Q: The target is the probable chemoreceptor glutamine deamidase CheD from Halobacillus, with this sequence: MGESLVVDNSIQVQITGLGSCIGLVIYDEHKPITGVAHIMLPFSPGMHVHKEKRSKYADTALLDLVHDMKRKGASVHRLKAKIAGGAQMYPLRTASEDMRVGHRNIRAVKEALKRYSIPLISEDVGGASGRTIRFDPTTKFLHIKKVHEGAFFI

The starting minibinder is: MSIVEFEVEGYKVKLISEDNEEEILKEQKEKIESFLAGIEVELSILDALDLIVQALVEDPEITRGMEGEEEEDGSLVLVSGSKKYKLIVSR

Modelled complex:
Amino acid sequence: MGESLVVDNSIQVQITGLGSCIGLVIYDEHKPITGVAHIMLPFSPGMHVHKEKRSKYADTALLDLVHDMKRKGASVHRLKAKIAGGAQMYPLRTASEDMRVGHRNIRAVKEALKRYSIPLISEDVGGASGRTIRFDPTTKFLHIKKVHEGAFFI
Amino acid sequence: MSIVEFEVEGYKVKLISEDNEEEILKEQKEKIESFLAGIEVELSILDALDLIVQALVEDPEITRGMEGEEEEDGSLVLVSGSKKYKLIVSR
Repeated sequence: MGESLVVDNSIQVQITGLGSCIGLVIYDEHKPITGVAHIMLPFSPGMHVHKEKRSKYADTALLDLVHDMKRKGASVHRLKAKIAGGAQMYPLRTASEDMRVGHRNIRAVKEALKRYSIPLISEDVGGASGRTIRFDPTTKFLHIKKVHEGAFFI
Repeated sequence: MSIVEFEVEGYKVKLISEDNEEEILKEQKEKIESFLAGIEVELSILDALDLIVQALVEDPEITRGMEGEEEEDGSLVLVSGSKKYKLIVSR
């Protein structure tokens, strides 16, 4: 949890149990280079966040993923993204949706993607269901499983 | 019934299971403590609650189908399959 990974092979990557967190997948459209992050919070406390904690926050995680993918040979102009998560697992009577961590994570990730000009190809975000996701670097499909709602690809 | 109470990052947490699952609750306490202790930003009580639920959701044995509802007393009832958990977070 709160970790990131860059792979340059065809091995599928899975993230189990996304509630309010976002599973962010960035891939090079033409090369087998994939970055995956499990984002917990929308914004880091600043540029001095410890390196091992940077993957927890949408702003630092995306920056680090892009940097690491470039070092493995990815072309920035060919990067695409898919996201899932950001659920509100329970309603709260006194809190609006936009105050909840899940919603703020969705916004922060989308804003970071726009800042890096990375197109968001597909998403399955929000709602009230936890998700398990699996990305196939070969097909570029993101498999999403929501308990009692079945499974599908995006 | 089993219960675990603890304090993490200035929040008091009480997690209750209808079953006798003391070792499972102890494992969840440790996960929540580790998860929140690794966060370098100030958390509101709302943020802390959402992140505690996220830590519980990551456990596939607890989170298969977990859904939640806020009770009138401000506690949160979490349901996973036939199992029920009650979560109370305060300052």

A: All the structures and effects here are computed predictions, and none has been confirmed by experiment.

Q: What does the swap E69Y do? The binder's E69, in its third strand, only grazes target Y90.

A: Predicted affinity is essentially unchanged, so the starting design stays. Tyrosine also just grazes Y90, apparently finding little use for its ring.

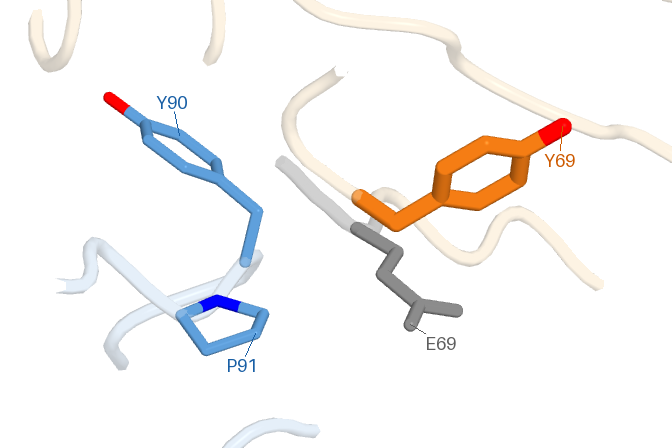
E69Y is shown near target Y90 and P91, with the old side chain in gray, the new one in orange and target residues in blue. The close-ups each come from a single predicted structure, whose polar contacts are dashed; the discussion ignores those that don't recur across predictions.

Q: The binder's E72 sits in a loop and makes no consistent contact with the target. How does E72N fare?

A: The mutant comes out level in the prediction and is set aside. Asparagine brushes target R93, probably too lightly to matter.

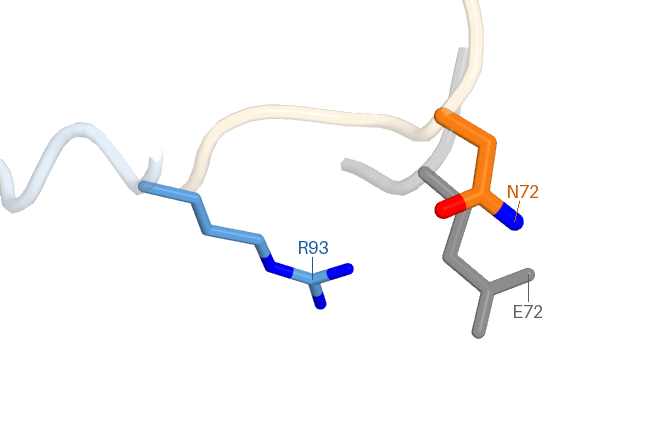
E72N is shown with target R93.

Q: What about E67L, where the binder's third strand has a faint contact with target M89?

A: This swap is predicted to be tolerated, without a gain. Leucine makes no lasting contact with the target, so its hydrophobic surface seems to go unused.

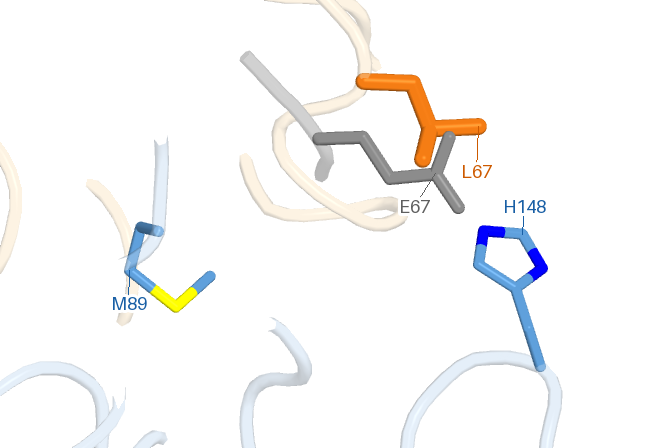
E67L is shown with target M89 and H148.

Q: In the same strand, binder E70 rests against target L92. What happens with E70P?

A: Predicted binding holds steady. Proline still rests against L92, while a backbone hydrogen bond between binder D50 and target Y90 disappears. Neither that bond nor the charge at position 70 seems essential in this design.

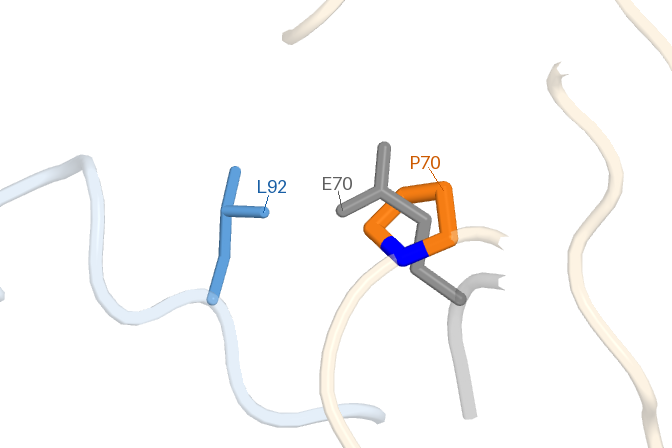
E70P is shown with target L92, with the old binder superimposed on the new pose.

Q: Binder V57, in a loop after the second helix, lies against target G17 and M89. How does V57W compare?

A: It comes out neither ahead nor behind in the prediction. Tryptophan keeps both contacts and reaches target G130 too. There appears to be room for a large ring, but no reward for it.

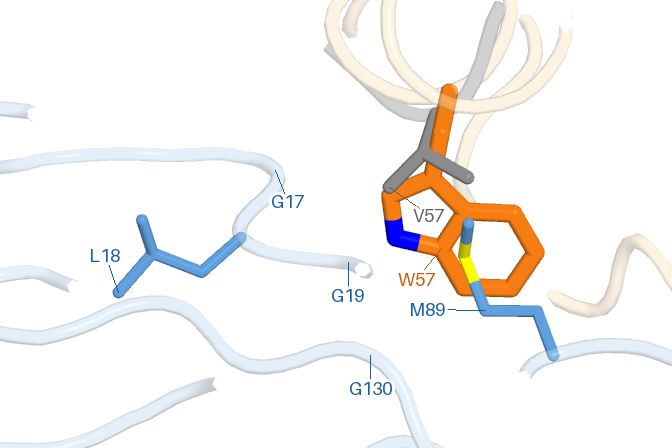
V57W is shown with target G17, L18, G19, M89 and G130.

Q: What does E72K do, reversing the charge of the binder's loop glutamate that has no regular partner on the target?

A: Predicted affinity hardly moves, and the starting design remains the best design so far. Lysine finds no partner either. Acidic, neutral and basic residues all perform alike here, suggesting that this position lies outside the working interface.

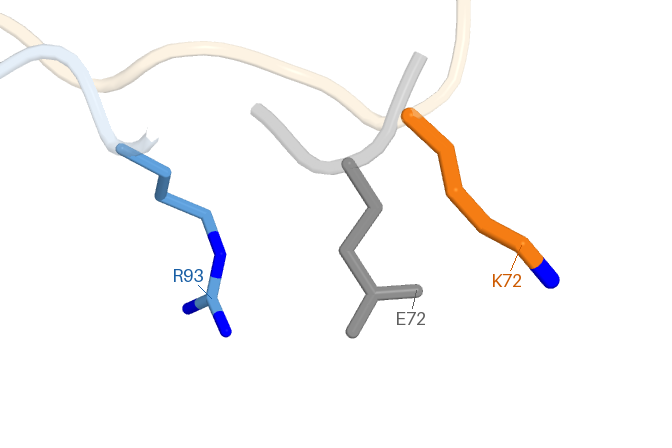
E72K is shown with target R93.

Q: Binder Q54, in the second helix, hydrogen-bonds to the backbone of target G17, G19, S20 and C21, and presses against G19 and C21. What is the effect of Q54I?

A: It is predicted to diminish binding and is dropped. Isoleucine touches G19, S20 and C21, but its side chain cannot form hydrogen bonds, which probably leaves polar groups in this target loop without partners.

Elsewhere, binder G68 gains a backbone-to-backbone hydrogen bond with target P91, binder E70 bonds to target T94, and binder L78 replaces L76 against target Y90. These changes evidently do not make up for the loss.

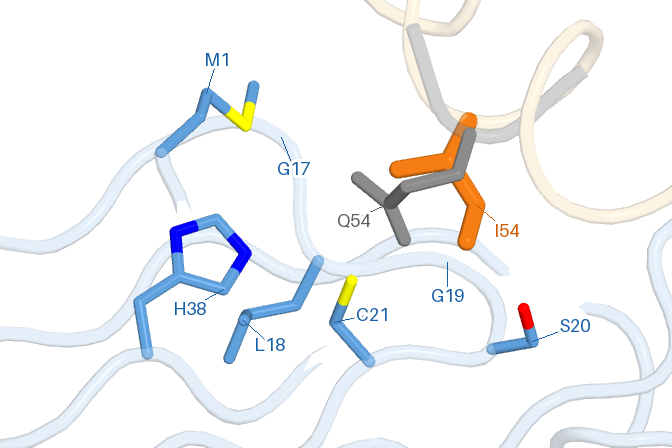
Q54I is shown with target M1, G17, L18, G19, S20, C21 and H38.

Q: Also in the second helix, binder L46 nestles among target L92, A95, M99 and R100. How does L46M do?

A: The swap is predicted to be neutral and is not kept. Methionine retains L92, A95 and R100 but loses M99. One flexible hydrophobic side chain seems able to stand in for the other.

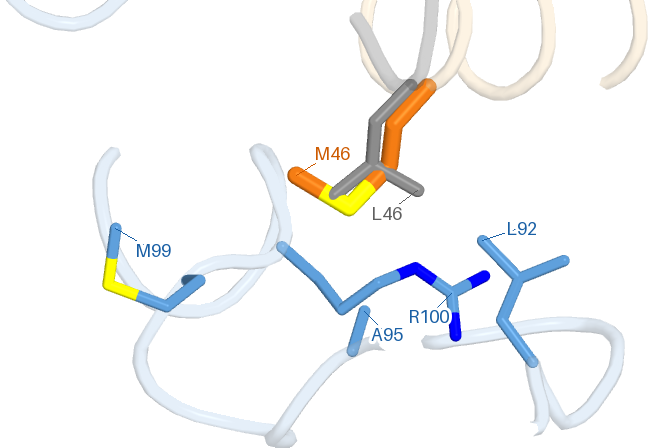
L46M is shown with target L92, A95, M99 and R100.

Q: What about Q54S, replacing the binder glutamine that bonds to the backbone of target G17, G19, S20 and C21?

A: Predicted affinity rises sharply, and this mutant becomes the best design so far. Serine hydrogen-bonds to both the backbone and the side chain of target S20. Binder R64 now meets target H148, the bonds from binder G68 to target P91 and from binder E70 to target T94 appear, and binder L76 leaves target Y90.

Those G68 and E70 bonds also formed with isoleucine, so they cannot explain the gain alone. A plausible reading is that a small polar residue lets the binder settle more comfortably while still bonding to the loop. Glutamine may be too long for that, and isoleucine lacks the polarity.

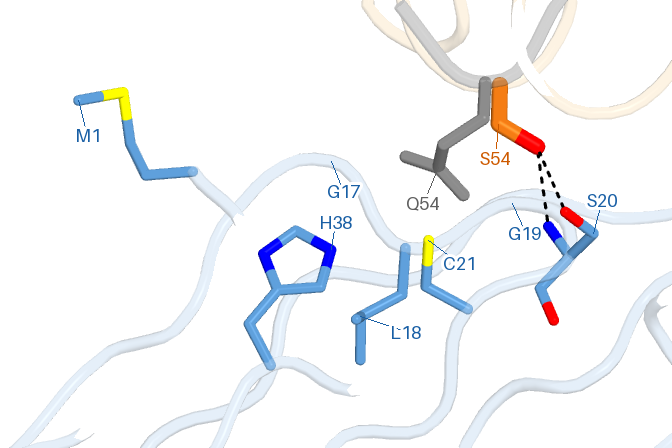
Q54S is shown with target M1, G17, L18, G19, S20, C21 and H38.

Q: With S54 in place, the binder's loop residue R64 lies against target H148 and hydrogen-bonds to it. What does R64Q do?

A: The mutant comes out far behind in the prediction, so arginine stays. Glutamine touches target V147 instead of H148. The bonds from binder G68 and E70 to target P91 and T94 vanish, and binder D50 no longer leans on target Y90, although binder L76 returns to it and E70 returns to target L92. Arginine's reach to H148 may help hold the neighbouring strand in position.

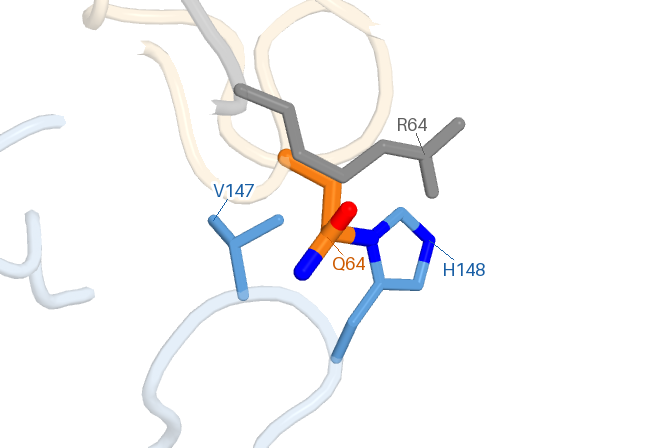
R64Q is shown with target V147 and H148, with the old binder superimposed on the new pose.

Q: Binder I39, in a loop, sits against target M40 and L41. How does I39V turn out?

A: It is predicted to be tolerated, with no advantage, and is not adopted. The shorter valine only skims target M40, L41, K56 and Y57, and binder E40 loses a hydrogen bond to target H50. The contacts do not explain why this loosening costs so little.

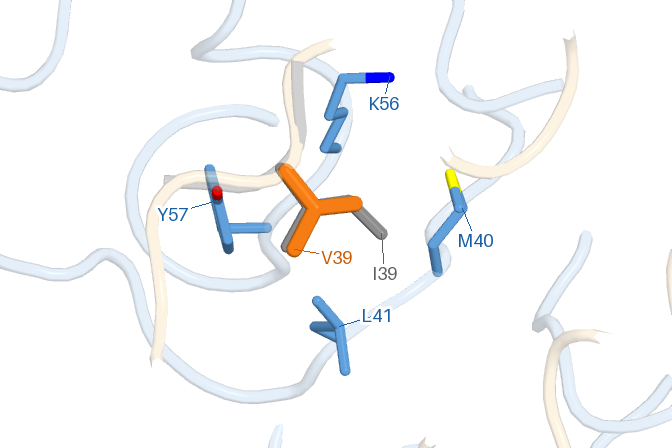
I39V is shown with target M40, L41, K56 and Y57.

Q: In the binder's third strand, M66 lightly touches target Y90 and P91. What follows from M66R?

A: This swap is predicted to be severely damaging and is discarded. Arginine touches the same residues just as lightly, but the surroundings change. Binder G68 and E70 lose their bonds to target P91 and T94, binder L76 replaces L78 against target Y90, and binder L46 picks up target L92. A charge beside this largely nonpolar patch may unsettle the strand, though the direct contacts alone do not account for so large a drop.

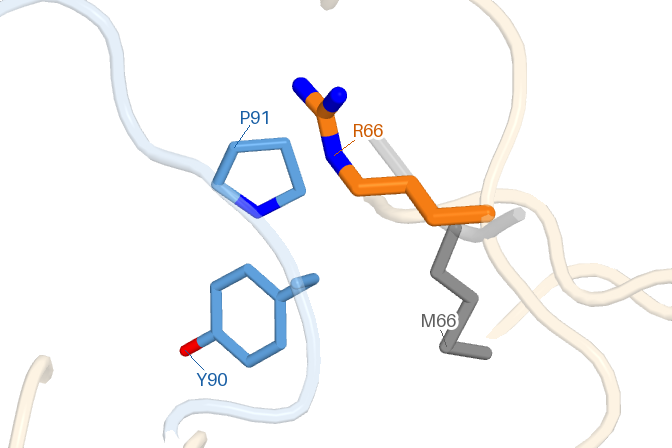
M66R is shown with target Y90 and P91.

Q: Binder L49, in the second helix, presses against target Y90. What does L49A do?

A: It is predicted to boost binding, and the mutant carrying both Q54S and L49A becomes the best design so far. Alanine has only a faint contact with Y90, but binder M66 now sits against that ring. Binder E67 also meets target P91 and binder L46 meets target M99, while the backbone bond between binder D50 and target Y90 is lost. Trimming the leucine probably makes room for Y90 and P91 to fit against the binder's strand.

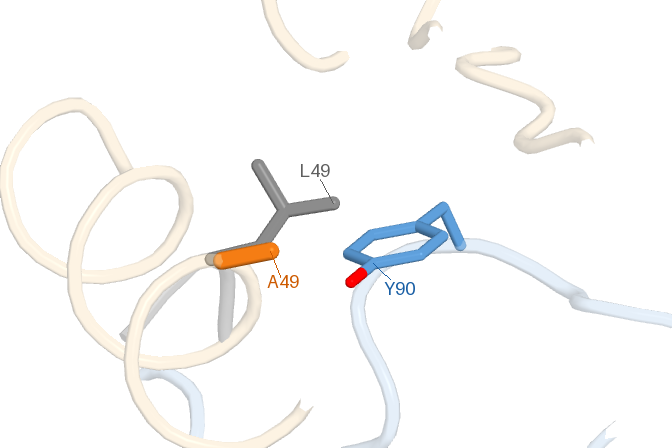
L49A is shown with target Y90.

Q: Binder L78, in the fourth strand, also rests against target Y90. How does L78R fare?

A: Predicted affinity falls, so leucine is retained. Arginine makes no lasting contact with the target. Binder R64 loses target H148, binder L46 shifts from target M99 to L92, and binder E40 trades its bond to target H50 for contact with V49. The backbone bond between binder D50 and target Y90 returns. The likely cost is the loss of a hydrophobic support for the Y90 ring.

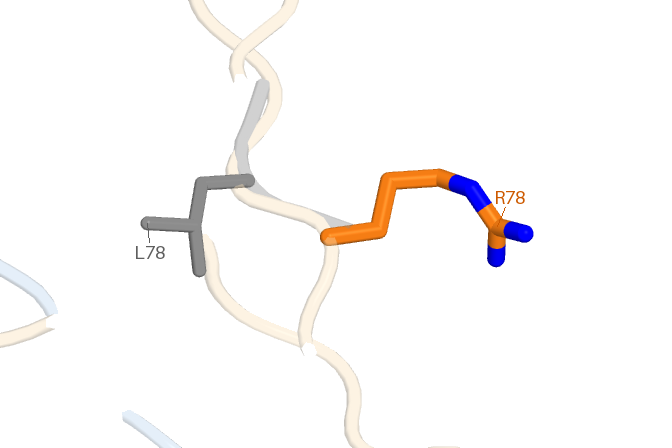
L78R is shown with the old binder superimposed on the new pose, with no target residue near enough to draw.

Q: What about K86R, at a position in the binder's fifth strand that has no regular contact with the target?

A: The prediction shows no real difference, and the swap is left out. Arginine stays clear of the target too, as might be expected of a conservative change away from the interface. Binder L46 gains a contact with target A95, without evident benefit.

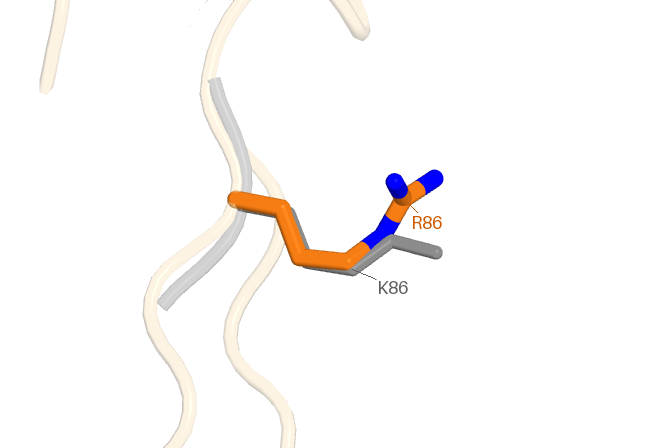
K86R is shown, with no target residue close enough to appear.

Q: The binder's loop residue G38 brushes target K53, K56 and Y57. What is the result of G38D?

A: It comes out even with the best design so far in the prediction and is not taken up. Aspartate lies against K53 without forming a salt bridge, and binder I39 loses touch with target M40. The small gain and loss may cancel.

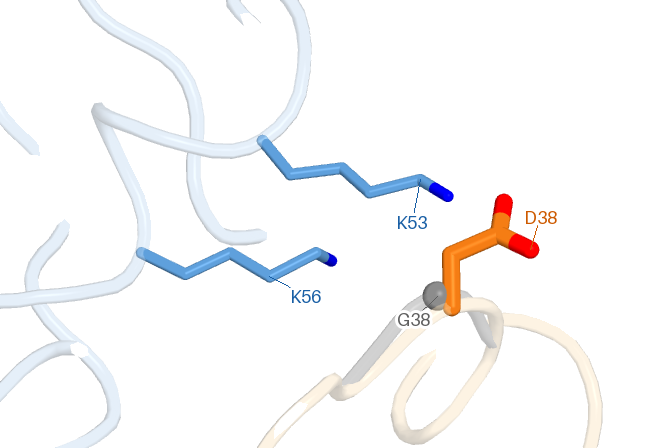
G38D is shown with target K53 and K56.

Q: Which design is best overall?

A: The one carrying Q54S and L49A, which comes out far ahead of the starting design in the prediction and has a confidently modelled interface. Its sequence is: MSIVEFEVEGYKVKLISEDNEEEILKEQKEKIESFLAGIEVELSILDAADLIVSALVEDPEITRGMEGEEEEDGSLVLVSGSKKYKLIVSR

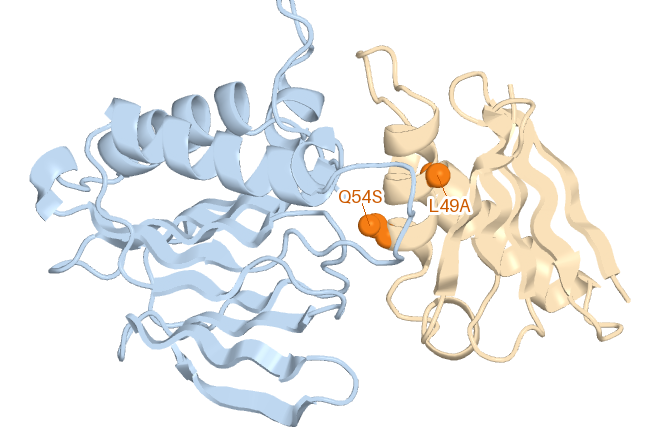
The final complex is shown with the target in pale blue, the binder in pale orange and the side chains that differ from the start as orange spheres.

Q: What does this target want from a binder?

A: The predictions favor a small polar residue at binder position 54, with serine bonding to target S20. Around target Y90, they favor a small alanine at binder position 49, with hydrophobic M66 and L78 supporting the ring. They also favor binder R64 reaching target H148, alongside a strand whose G68 and E70 bond to target P91 and T94.

The modelled interface further relies on hydrophobic binder residues: F35, I39 and L51 around target M40 and L41, and V53 and V57 against target M89. Acidic binder D47 and D50 form salt bridges with target R104 and R100. Of these positions, only 39 and 57 are varied, and each tolerates another hydrophobic side chain.

The predictions argue against isoleucine at binder position 54, glutamine at 64, and arginine at 66 or 78. Swaps at peripheral positions such as 69, 72 and 86 offer no predicted gain, and neither does extra bulk at 57.